The target is UPF0223 protein RBAM_014500.

Target sequence: MEYQYPMNEDWTTEEAVDVIAFFQQVENAYEKGADRDRLLNAYRRFKEIVPGKAEEKKICSQFEADSTYSPYRTVKQAKQSDQAIIKM

Starting nanobody, numbered sequentially along the chain: EVQLLESGGGEVQPGGSLRLSCAASGFTYDDGFDSWYRQAPGKQREWVSTITGGGSTFYAESVKGRFTISRDNAKNTLYLQMSSLRAEDTAVYYCAKNVILPPYGPSNLIEQYWGQGTLVTVKP

Modelled complex:
Amino acid sequence: MEYQYPMNEDWTTEEAVDVIAFFQQVENAYEKGADRDRLLNAYRRFKEIVPGKAEEKKICSQFEADSTYSPYRTVKQAKQSDQAIIKM
Amino acid sequence: EVQLLESGGGEVQPGGSLRLSCAASGFTYDDGFDSWYRQAPGKQREWVSTITGGGSTFYAESVKGRFTISRDNAKNTLYLQMSSLRAEDTAVYYCAKNVILPPYGPSNLIEQYWGQGTLVTVKP
């Protein structure tokens, strides 16, 4: 059975797009590099949509289980790095 | 210029299956993701499913387990395999491509391109 990410039914179309855009930046960081500022801005928007720590952990853990890419480590490296491109 | 053309819509009995296709052309960016949306009569357009550049898939709860999104990069074609169709799935289905444009400043400008839609009707 193919794994499917749960999405919050209360999200607007725009919110869903913005959540997915954050995960796309995490994928980019592992695969080809992600612009640091773009990744951090996508994360900031993601946190506006998903402000609770428990929900954030649930969603990010499900993404990591499917993709093997860690949103947590990616954001941590982006915050700590002075490089314009984040490559995991 | 990005152009998207949906096909595969039609009439189907409840419990039936359809495969929607979306042929994309004219794009020069790889940074983005592809989605399906639908709009039933009298309702707002709703998100259905997304596949990212890296191949991760996302589904609305209402279609989870019944629909499968996929992409053939060699053909620049996005697919939605629909099964176990219900009357509530009747809608015009749109494909969309979201392109994340470099090198904008701190705001992430996401351009969104739409097809013209293909009608899916689930009849009793």
């Amino acid at each position: 059975m193919e794994y499917q990410y749960p999405m919050n039914e209360d999200w607007t179309t725009e919110e869903a797009v913005d959540v997915i855009a954050f995960f796309q930046q995490v994928e980019n960081a592992y695969e080809k590099g992600a612009d640091r500022d773009r990744l951090l801005n996508a994360y900031r928007r993601f946190k506006e949509i998903v402000p609770g720590k428990a929900e954030e952990k649930k969603i990010c853990s499900q993404f990591e289980a499917d993709s093997t890419y860690s949103p947590y480590r990616t954001v941590k490296q982006a915050k700590q790095s002075d490089q314009a491109i984040i490559k995991m | 210029e990005v152009q998207l053309l949906e096909s595969g819509g039609g009439e189907v009995q409840p419990g039936g299956s359809l495969r929607l296709s979306c042929a994309a052309s004219g794009f020069t960016y790889d940074d983005g993701f592809d989605s399906w949306y639908r709009q039933a009569p009298g309702k707002q357009r709703e998100w259905v499913s997304t596949i990212t550049g890296g191949g991760s898939t996302f589904y609305a709860e209402s279609v989870k387990g019944r629909f499968t999104i996929s992409r053939d990069n060699a053909k620049n074609t996005l697919y939605l395999q629909m099964s176990s169709l219900r009357a509530e799935d009747t809608a015009v289905y749109y494909c969309a491509k979201n392109v994340i444009l470099p090198p904008y400043g701190p705001s992430n400008l996401i351009e969104q391109y739409w097809g013209q839609g293909t009608l899916v009707t689930v009849k009793p």

All structures and changes in binding described here are computed predictions, not measurements.

## Mutant 1

In the binder's CDR2, the Gly54 backbone hydrogen-bonds to target Glu27, and Thr57 grazes target Glu2 and Tyr3. What does G54R + T57I do?

Result: Predicted binding is weaker, so the starting design stays. The mutant cannot be placed reliably on the target. Position 54 may need glycine's backbone freedom, but the two mutations are not separated.

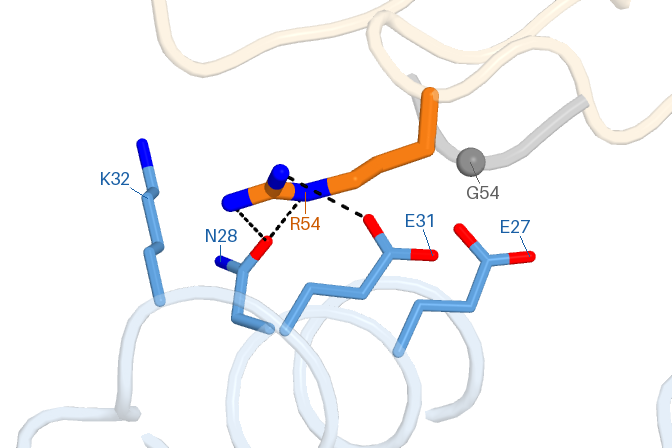
G54R near target Glu27, Asn28, Glu31 and Lys32, with the old side chain gray, the new one orange and target residues blue. Only one of the repeated predictions is pictured each time, with dashes for its possible hydrogen bonds; the text follows the consensus of the predictions, so the two can differ.

## Mutant 2

Binder Phe33 in CDR1 lies against target Val17, Ile20, Ala21 and Gln24. Ser56 in CDR2 hydrogen-bonds to target Glu27, and Ile100 in CDR3 contacts target Gln24 and Arg38. How does F33I + S56G + I100L fare?

Result: Predicted affinity is far lower, and the mutations are dropped. No dependable complex emerges. Losing both an aromatic ring and a hydrogen-bonding hydroxyl is a plausible cause.

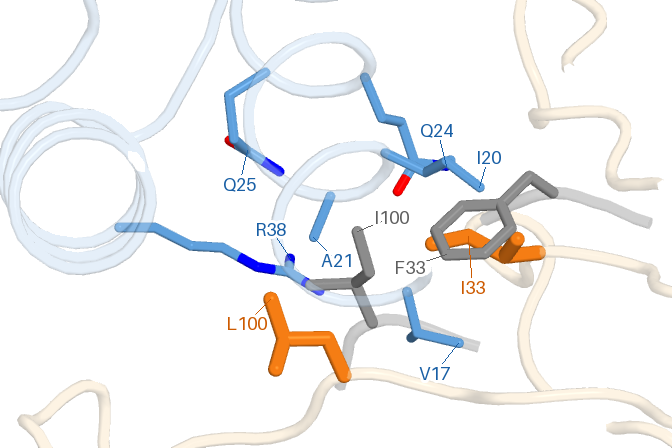
F33I and I100L near target Val17, Ile20, Ala21, Gln24 and Arg38.

## Mutant 3

Asp31 in CDR1 hydrogen-bonds to target Asn28 and forms a salt bridge with target Arg38. What if it changes along with binder Gly54, a partner of target Glu27, and the peripheral Thr57, in D31L + G54K + T57V?

Result: The combination is predicted to be very harmful and is discarded. Its binding geometry is uncertain, but leucine cannot supply aspartate's polar contacts, which may contribute.

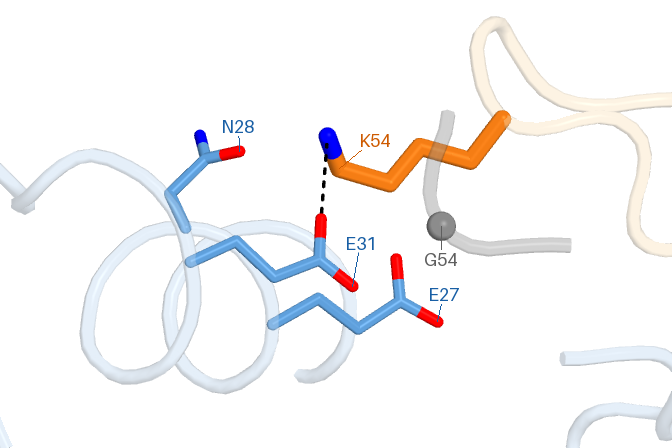
G54K near target Glu27, Asn28 and Glu31.

## Mutant 4

Binder Asp31 engages target Asn28 and Arg38, while the backbone of Pro106 in CDR3 hydrogen-bonds to target Asn41. What follows from D31E + P106N?

Result: Predicted binding is about the same, and the starting design stays. Binder Glu31 keeps both partners and adds a salt bridge to target Lys32. In CDR3, Asn106 bonds to target Arg44, and Gly105 and Asn108 to target Asn41, while Leu101 loses its bond to target Arg38. Keeping the negative charge may explain the tolerance.

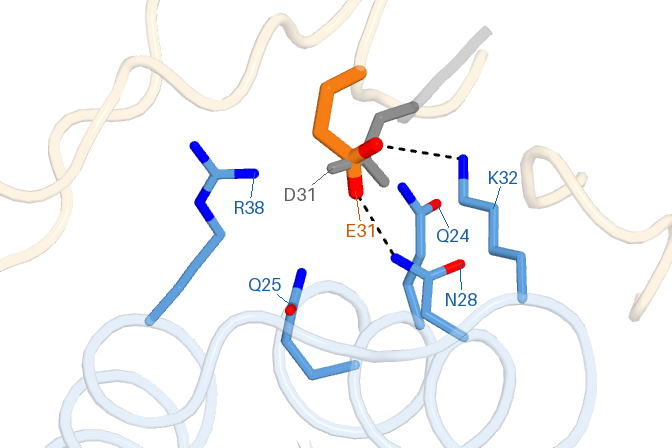
D31E near target Asn28, Lys32 and Arg38.

## Mutant 5

Gly32 in CDR1 only brushes target Gln24. What does G32S do?

Result: The modelled interaction gets much stronger, making this the best design so far. The Ser32 backbone hydrogen-bonds to target Gln24. Binder Asp31 gains bonds to target Gln24 and Gln25, and binder Ile100 meets target Ala21, although Leu101 loses its bond to target Arg38. Because serine's bond uses the backbone, its side chain probably helps by shaping the loop.

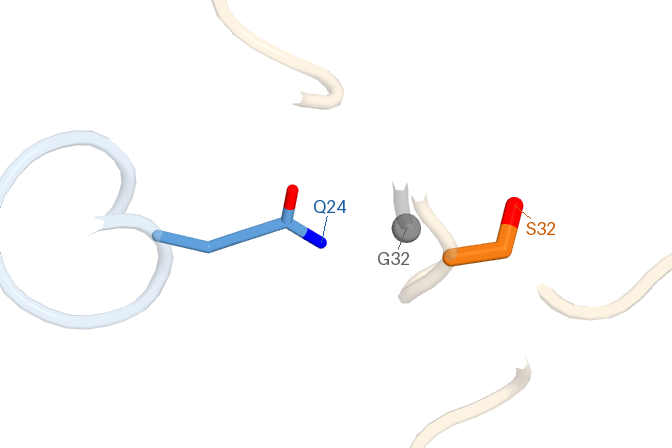
G32S beside target Gln24.

## Mutant 6

In CDR2, the Gly53 backbone hydrogen-bonds to target Gln24, while Ser56 contacts target Tyr3 and bonds to target Glu27. How does G53R + S56R compare?

Result: Predicted affinity is higher, and both mutations are carried forward. Arg56 forms a salt bridge with target Glu27 and rests against target Ser67. Arg53 keeps the backbone bond and lies along target Gln24 and Lys32, despite the lysine's like charge. Binder Trp47, Pro103 and Leu109 gain contacts as Pro106 and Asn108 lose some. Charge pairing and added packing could both contribute.

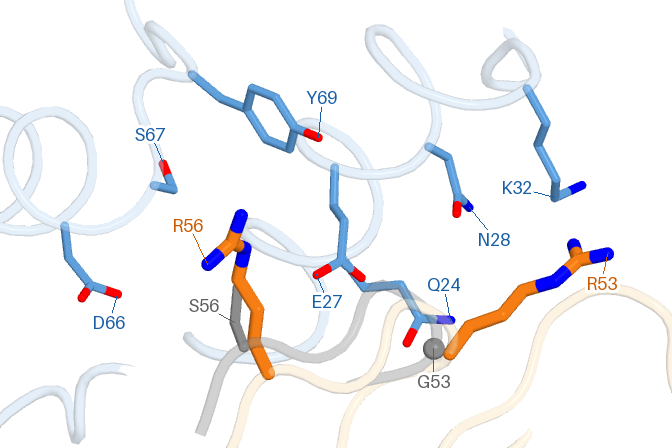
G53R and S56R near target Gln24, Glu27, Lys32 and Ser67.

## Mutant 7

Binder Arg53 lies along target Gln24 and Lys32, and Tyr59 in CDR2 skims target Gln4. What happens with R53G + Y59H?

Result: The pair is predicted to weaken binding and is not kept. Gly53 retains only the backbone bond to target Gln24, and His59 makes no lasting contact. Lost arginine packing is a likely cost, though Y59H may share the blame.

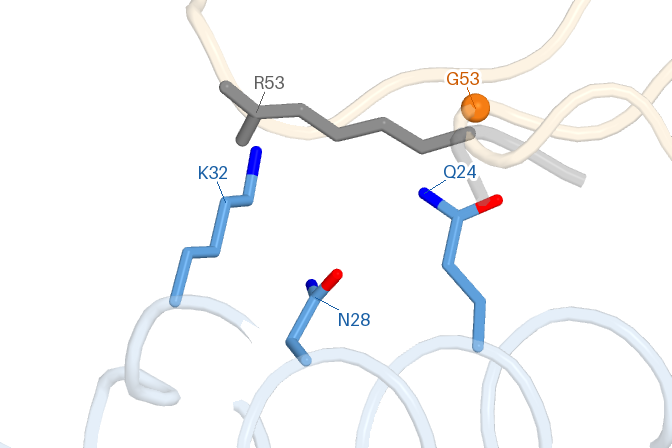
R53G near target Gln24, Asn28 and Lys32.

## Mutant 8

Binder Asp31 now hydrogen-bonds to target Gln24, Gln25 and Asn28 and pairs with target Arg38. Gln112 in CDR3 grazes target Val17. What does D31N + Q112T do?

Result: Predicted binding is far weaker, and the mutant, which has no trustworthy placement, is set aside. Asparagine resembles aspartate in shape but cannot form a salt bridge. Since glutamate is tolerated in mutant 4, the missing charge is the main suspect.

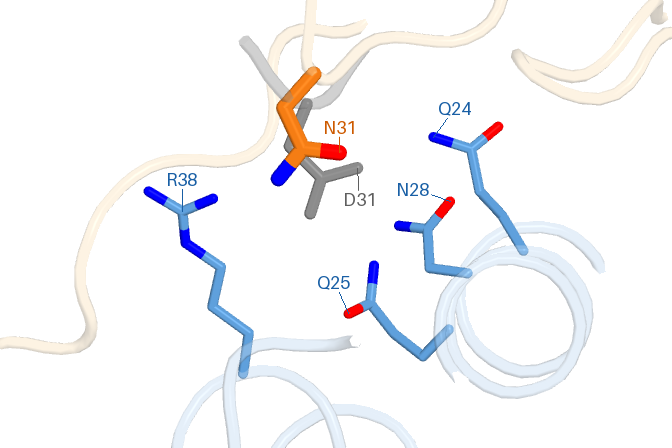
D31N, laid onto the earlier design's pose, near target Gln24, Gln25, Asn28 and Arg38.

## Mutant 9

Gly105 in CDR3 has no consistent partner on the target. How does G105L affect the design?

Result: It is predicted to be harmless but is not adopted. Leu105 also finds no partner, which probably explains the tolerance. Binder Trp47 gains contact with target Ile20, without evident benefit.

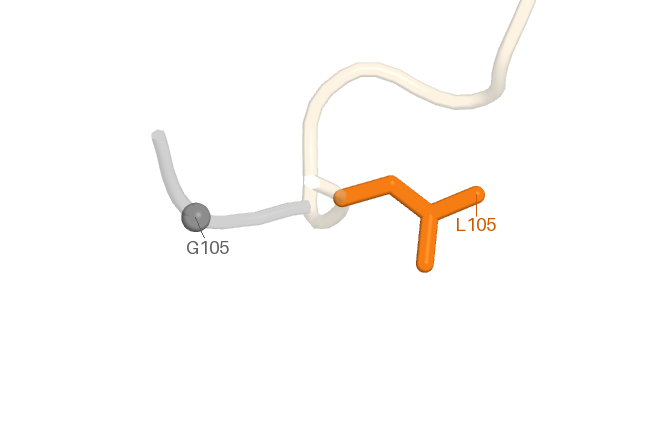
G105L, with the old binder laid onto the new pose and no target residue close enough to draw.

## Mutant 10

Thr50 in CDR2 sits against target Ile20, and binder Tyr59 lightly touches target Gln4. What comes of T50I + Y59H?

Result: The modelled interaction gets weaker, so the best design so far stands. Ile50 still meets target Ile20, while His59 loses the faint contact. These small differences do not explain the drop. Y59H also appears in mutant 7, but neither mutant isolates it.

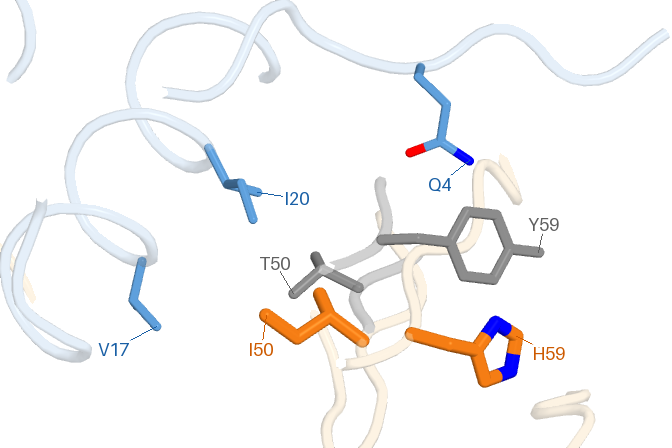
T50I and Y59H near target Gln4, Val17 and Ile20.

## Mutant 11

Asp30 in CDR1 forms a salt bridge with target Arg38, and binder Arg53 contacts target Gln24 and Lys32. What is the effect of D30S + R53K?

Result: Predicted affinity is much lower, and neither mutation is kept. The complex is too uncertain to read contacts from. Serine removes an acid near a basic patch, and lysine may not pack as arginine's flat guanidinium group does. Either could matter.

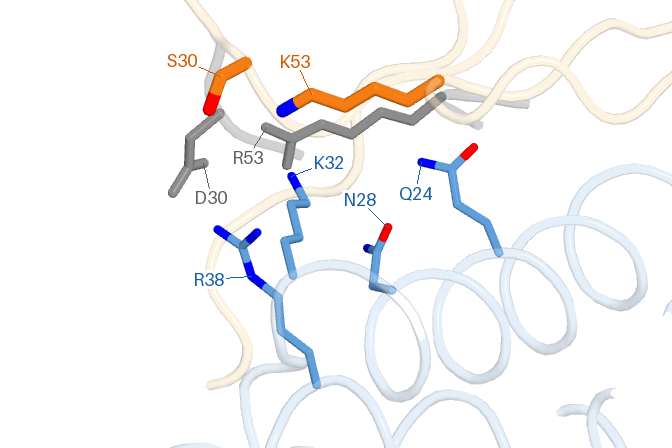
D30S and R53K near target Gln24, Asn28, Lys32 and Arg38.

## Mutant 12

Binder Thr52 and the Gly54 backbone both hydrogen-bond to target Glu27, while Asn98 in CDR3 has no regular partner. How does T52Y + G54A + N98S fare?

Result: This set is predicted to weaken binding greatly and is rejected. No clear binding arrangement is found. Larger side chains at 52 and 54 might disrupt the way CDR2 fits around the glutamate.

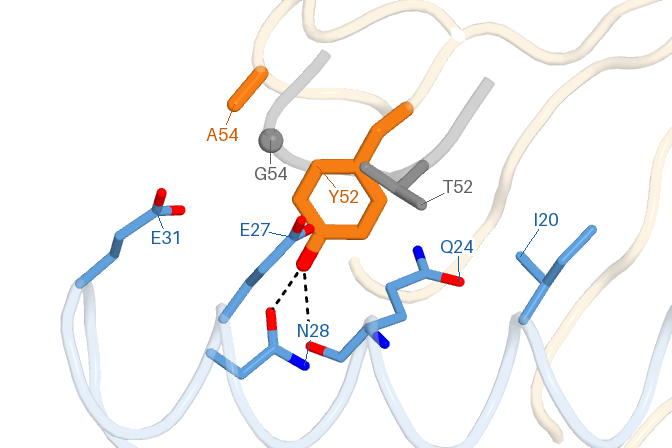
T52Y and G54A near target Ile20, Gln24, Glu27 and Glu31.

## Mutant 13

Binder Phe33 covers target Val17, Ile20, Ala21 and Gln24. In CDR2, Gly54 bonds to target Glu27, and Phe58 contacts target Tyr5, Met7, Ile20 and Phe23. What does F33Y + G54R + F58D do?

Result: The modelled interaction gets far weaker, with no reliable structure, and the mutant is dropped. Putting aspartate against a hydrophobic patch is probably costly, though the other mutations may contribute.

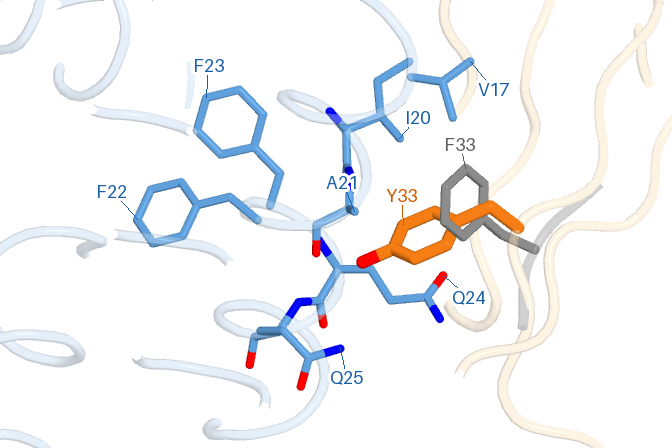
F33Y, laid onto the earlier design's pose, near target Val17, Ile20, Ala21 and Gln24.

## Mutant 14

Gly55 in CDR2 makes no persistent target contact. What happens with G55L?

Result: Predicted affinity is essentially unchanged, and glycine stays. Leu55 does not engage the target either, suggesting that this position has room to spare.

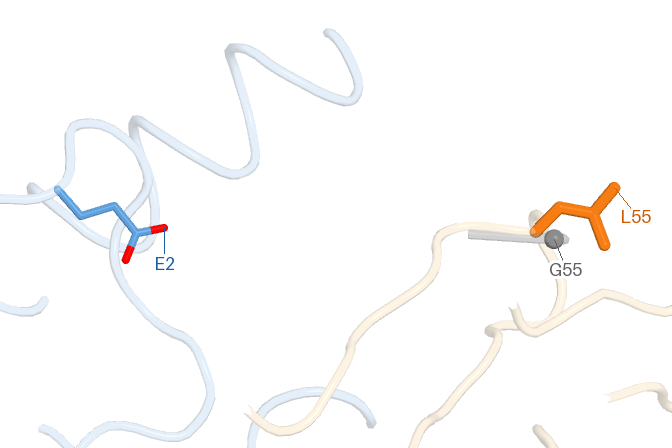
G55L with target Glu2.

## Mutant 15

Binder Arg53 bonds through its backbone to target Gln24 and rests against that residue and the positively charged Lys32. How does R53Q compare?

Result: Predicted binding is much weaker, so arginine stays. Gln53 keeps the backbone bond and hydrogen-bonds to target Lys32, but the packing disappears, and binder Trp47 loses contact with target Thr13. Arginine's packing apparently outweighs the charge repulsion, although the contacts do not fully explain so large a loss.

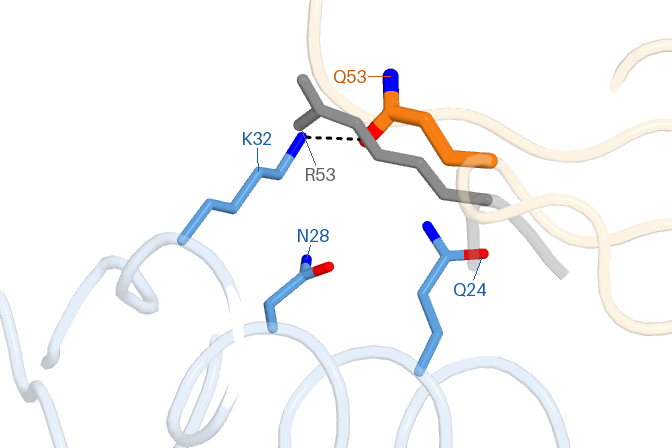
R53Q near target Gln24, Asn28 and Lys32.

## Mutant 16

Pro102 in CDR3 just reaches target Arg38. What does P102W do?

Result: The mutation is predicted to be harmful and is left out. Trp102 lies against target Asp35 and Arg38, and binder Trp47 meets target Ile20, but binder Leu109 loses target Asp18. Proline may support a loop shape worth more than the added contacts.

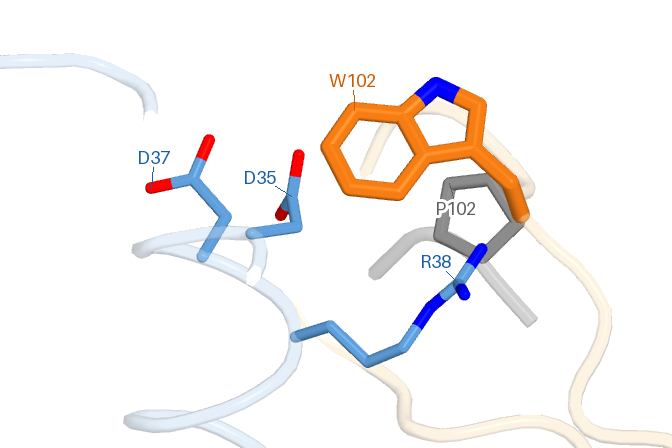
P102W near target Asp35, Asp37 and Arg38.

## Mutant 17

In CDR3, Pro106 now has no stable partner, Ile110 rests on target Val17, and Gln112 grazes the same valine. What is the effect of P106S + I110T + Q112T?

Result: The trio is predicted to strengthen binding and is kept. Thr110 only brushes target Val17, Asp18 and Ala21, and Ser106 and Thr112 make no lasting contacts. Elsewhere, binder Trp47 gains target Ile20, and binder Phe58 gains target Phe63. The binder may settle differently, but the mutated residues' own contacts do not explain the gain.

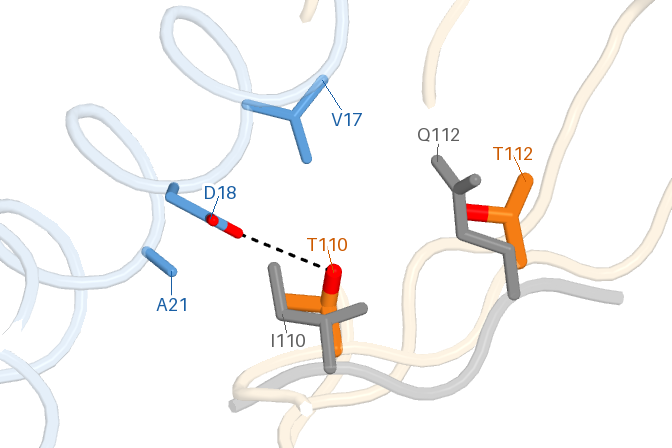
I110T and Q112T near target Val17, Asp18 and Ala21.

## What the target wants

Mutant 17 is the best design overall. It carries G32S + G53R + S56R + P106S + I110T + Q112T, and its predicted binding is far stronger than the starting design's, with a confidently modelled interface.

Final sequence: EVQLLESGGGEVQPGGSLRLSCAASGFTYDDSFDSWYRQAPGKQREWVSTITRGGRTFYAESVKGRFTISRDNAKNTLYLQMSSLRAEDTAVYYCAKNVILPPYGSSNLTETYWGQGTLVTVKP

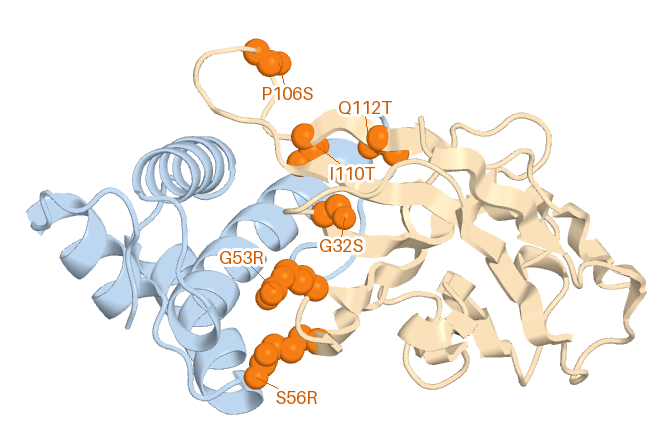
The final complex, with the target pale blue, the binder pale orange and side chains that differ from the start as orange spheres.

The predictions favor aromatic residues at binder positions 33, 47 and 58, covering the hydrophobic surface around target Ile20. Binder Ile100 and Leu109 extend the packing around target Ala21.

At the polar edge, they favor an acid at binder position 31, facing target Asn28 and Arg38, and serine at 32, the one mutation that gives a large predicted gain alone. In CDR2, Thr52, the Gly54 backbone and Arg56 surround target Glu27, while Arg53 supplies a long side chain along target Gln24 and Lys32.

In the binder, the predictions argue against glutamine at 53 and tryptophan at 102. With less certainty, because these mutations come in groups, they also disfavor removing the acids at 30 and 31 or replacing Phe33, Thr52, Gly54, Phe58 or Tyr59. Leucine at 55 or 105 is tolerated but brings no predicted benefit.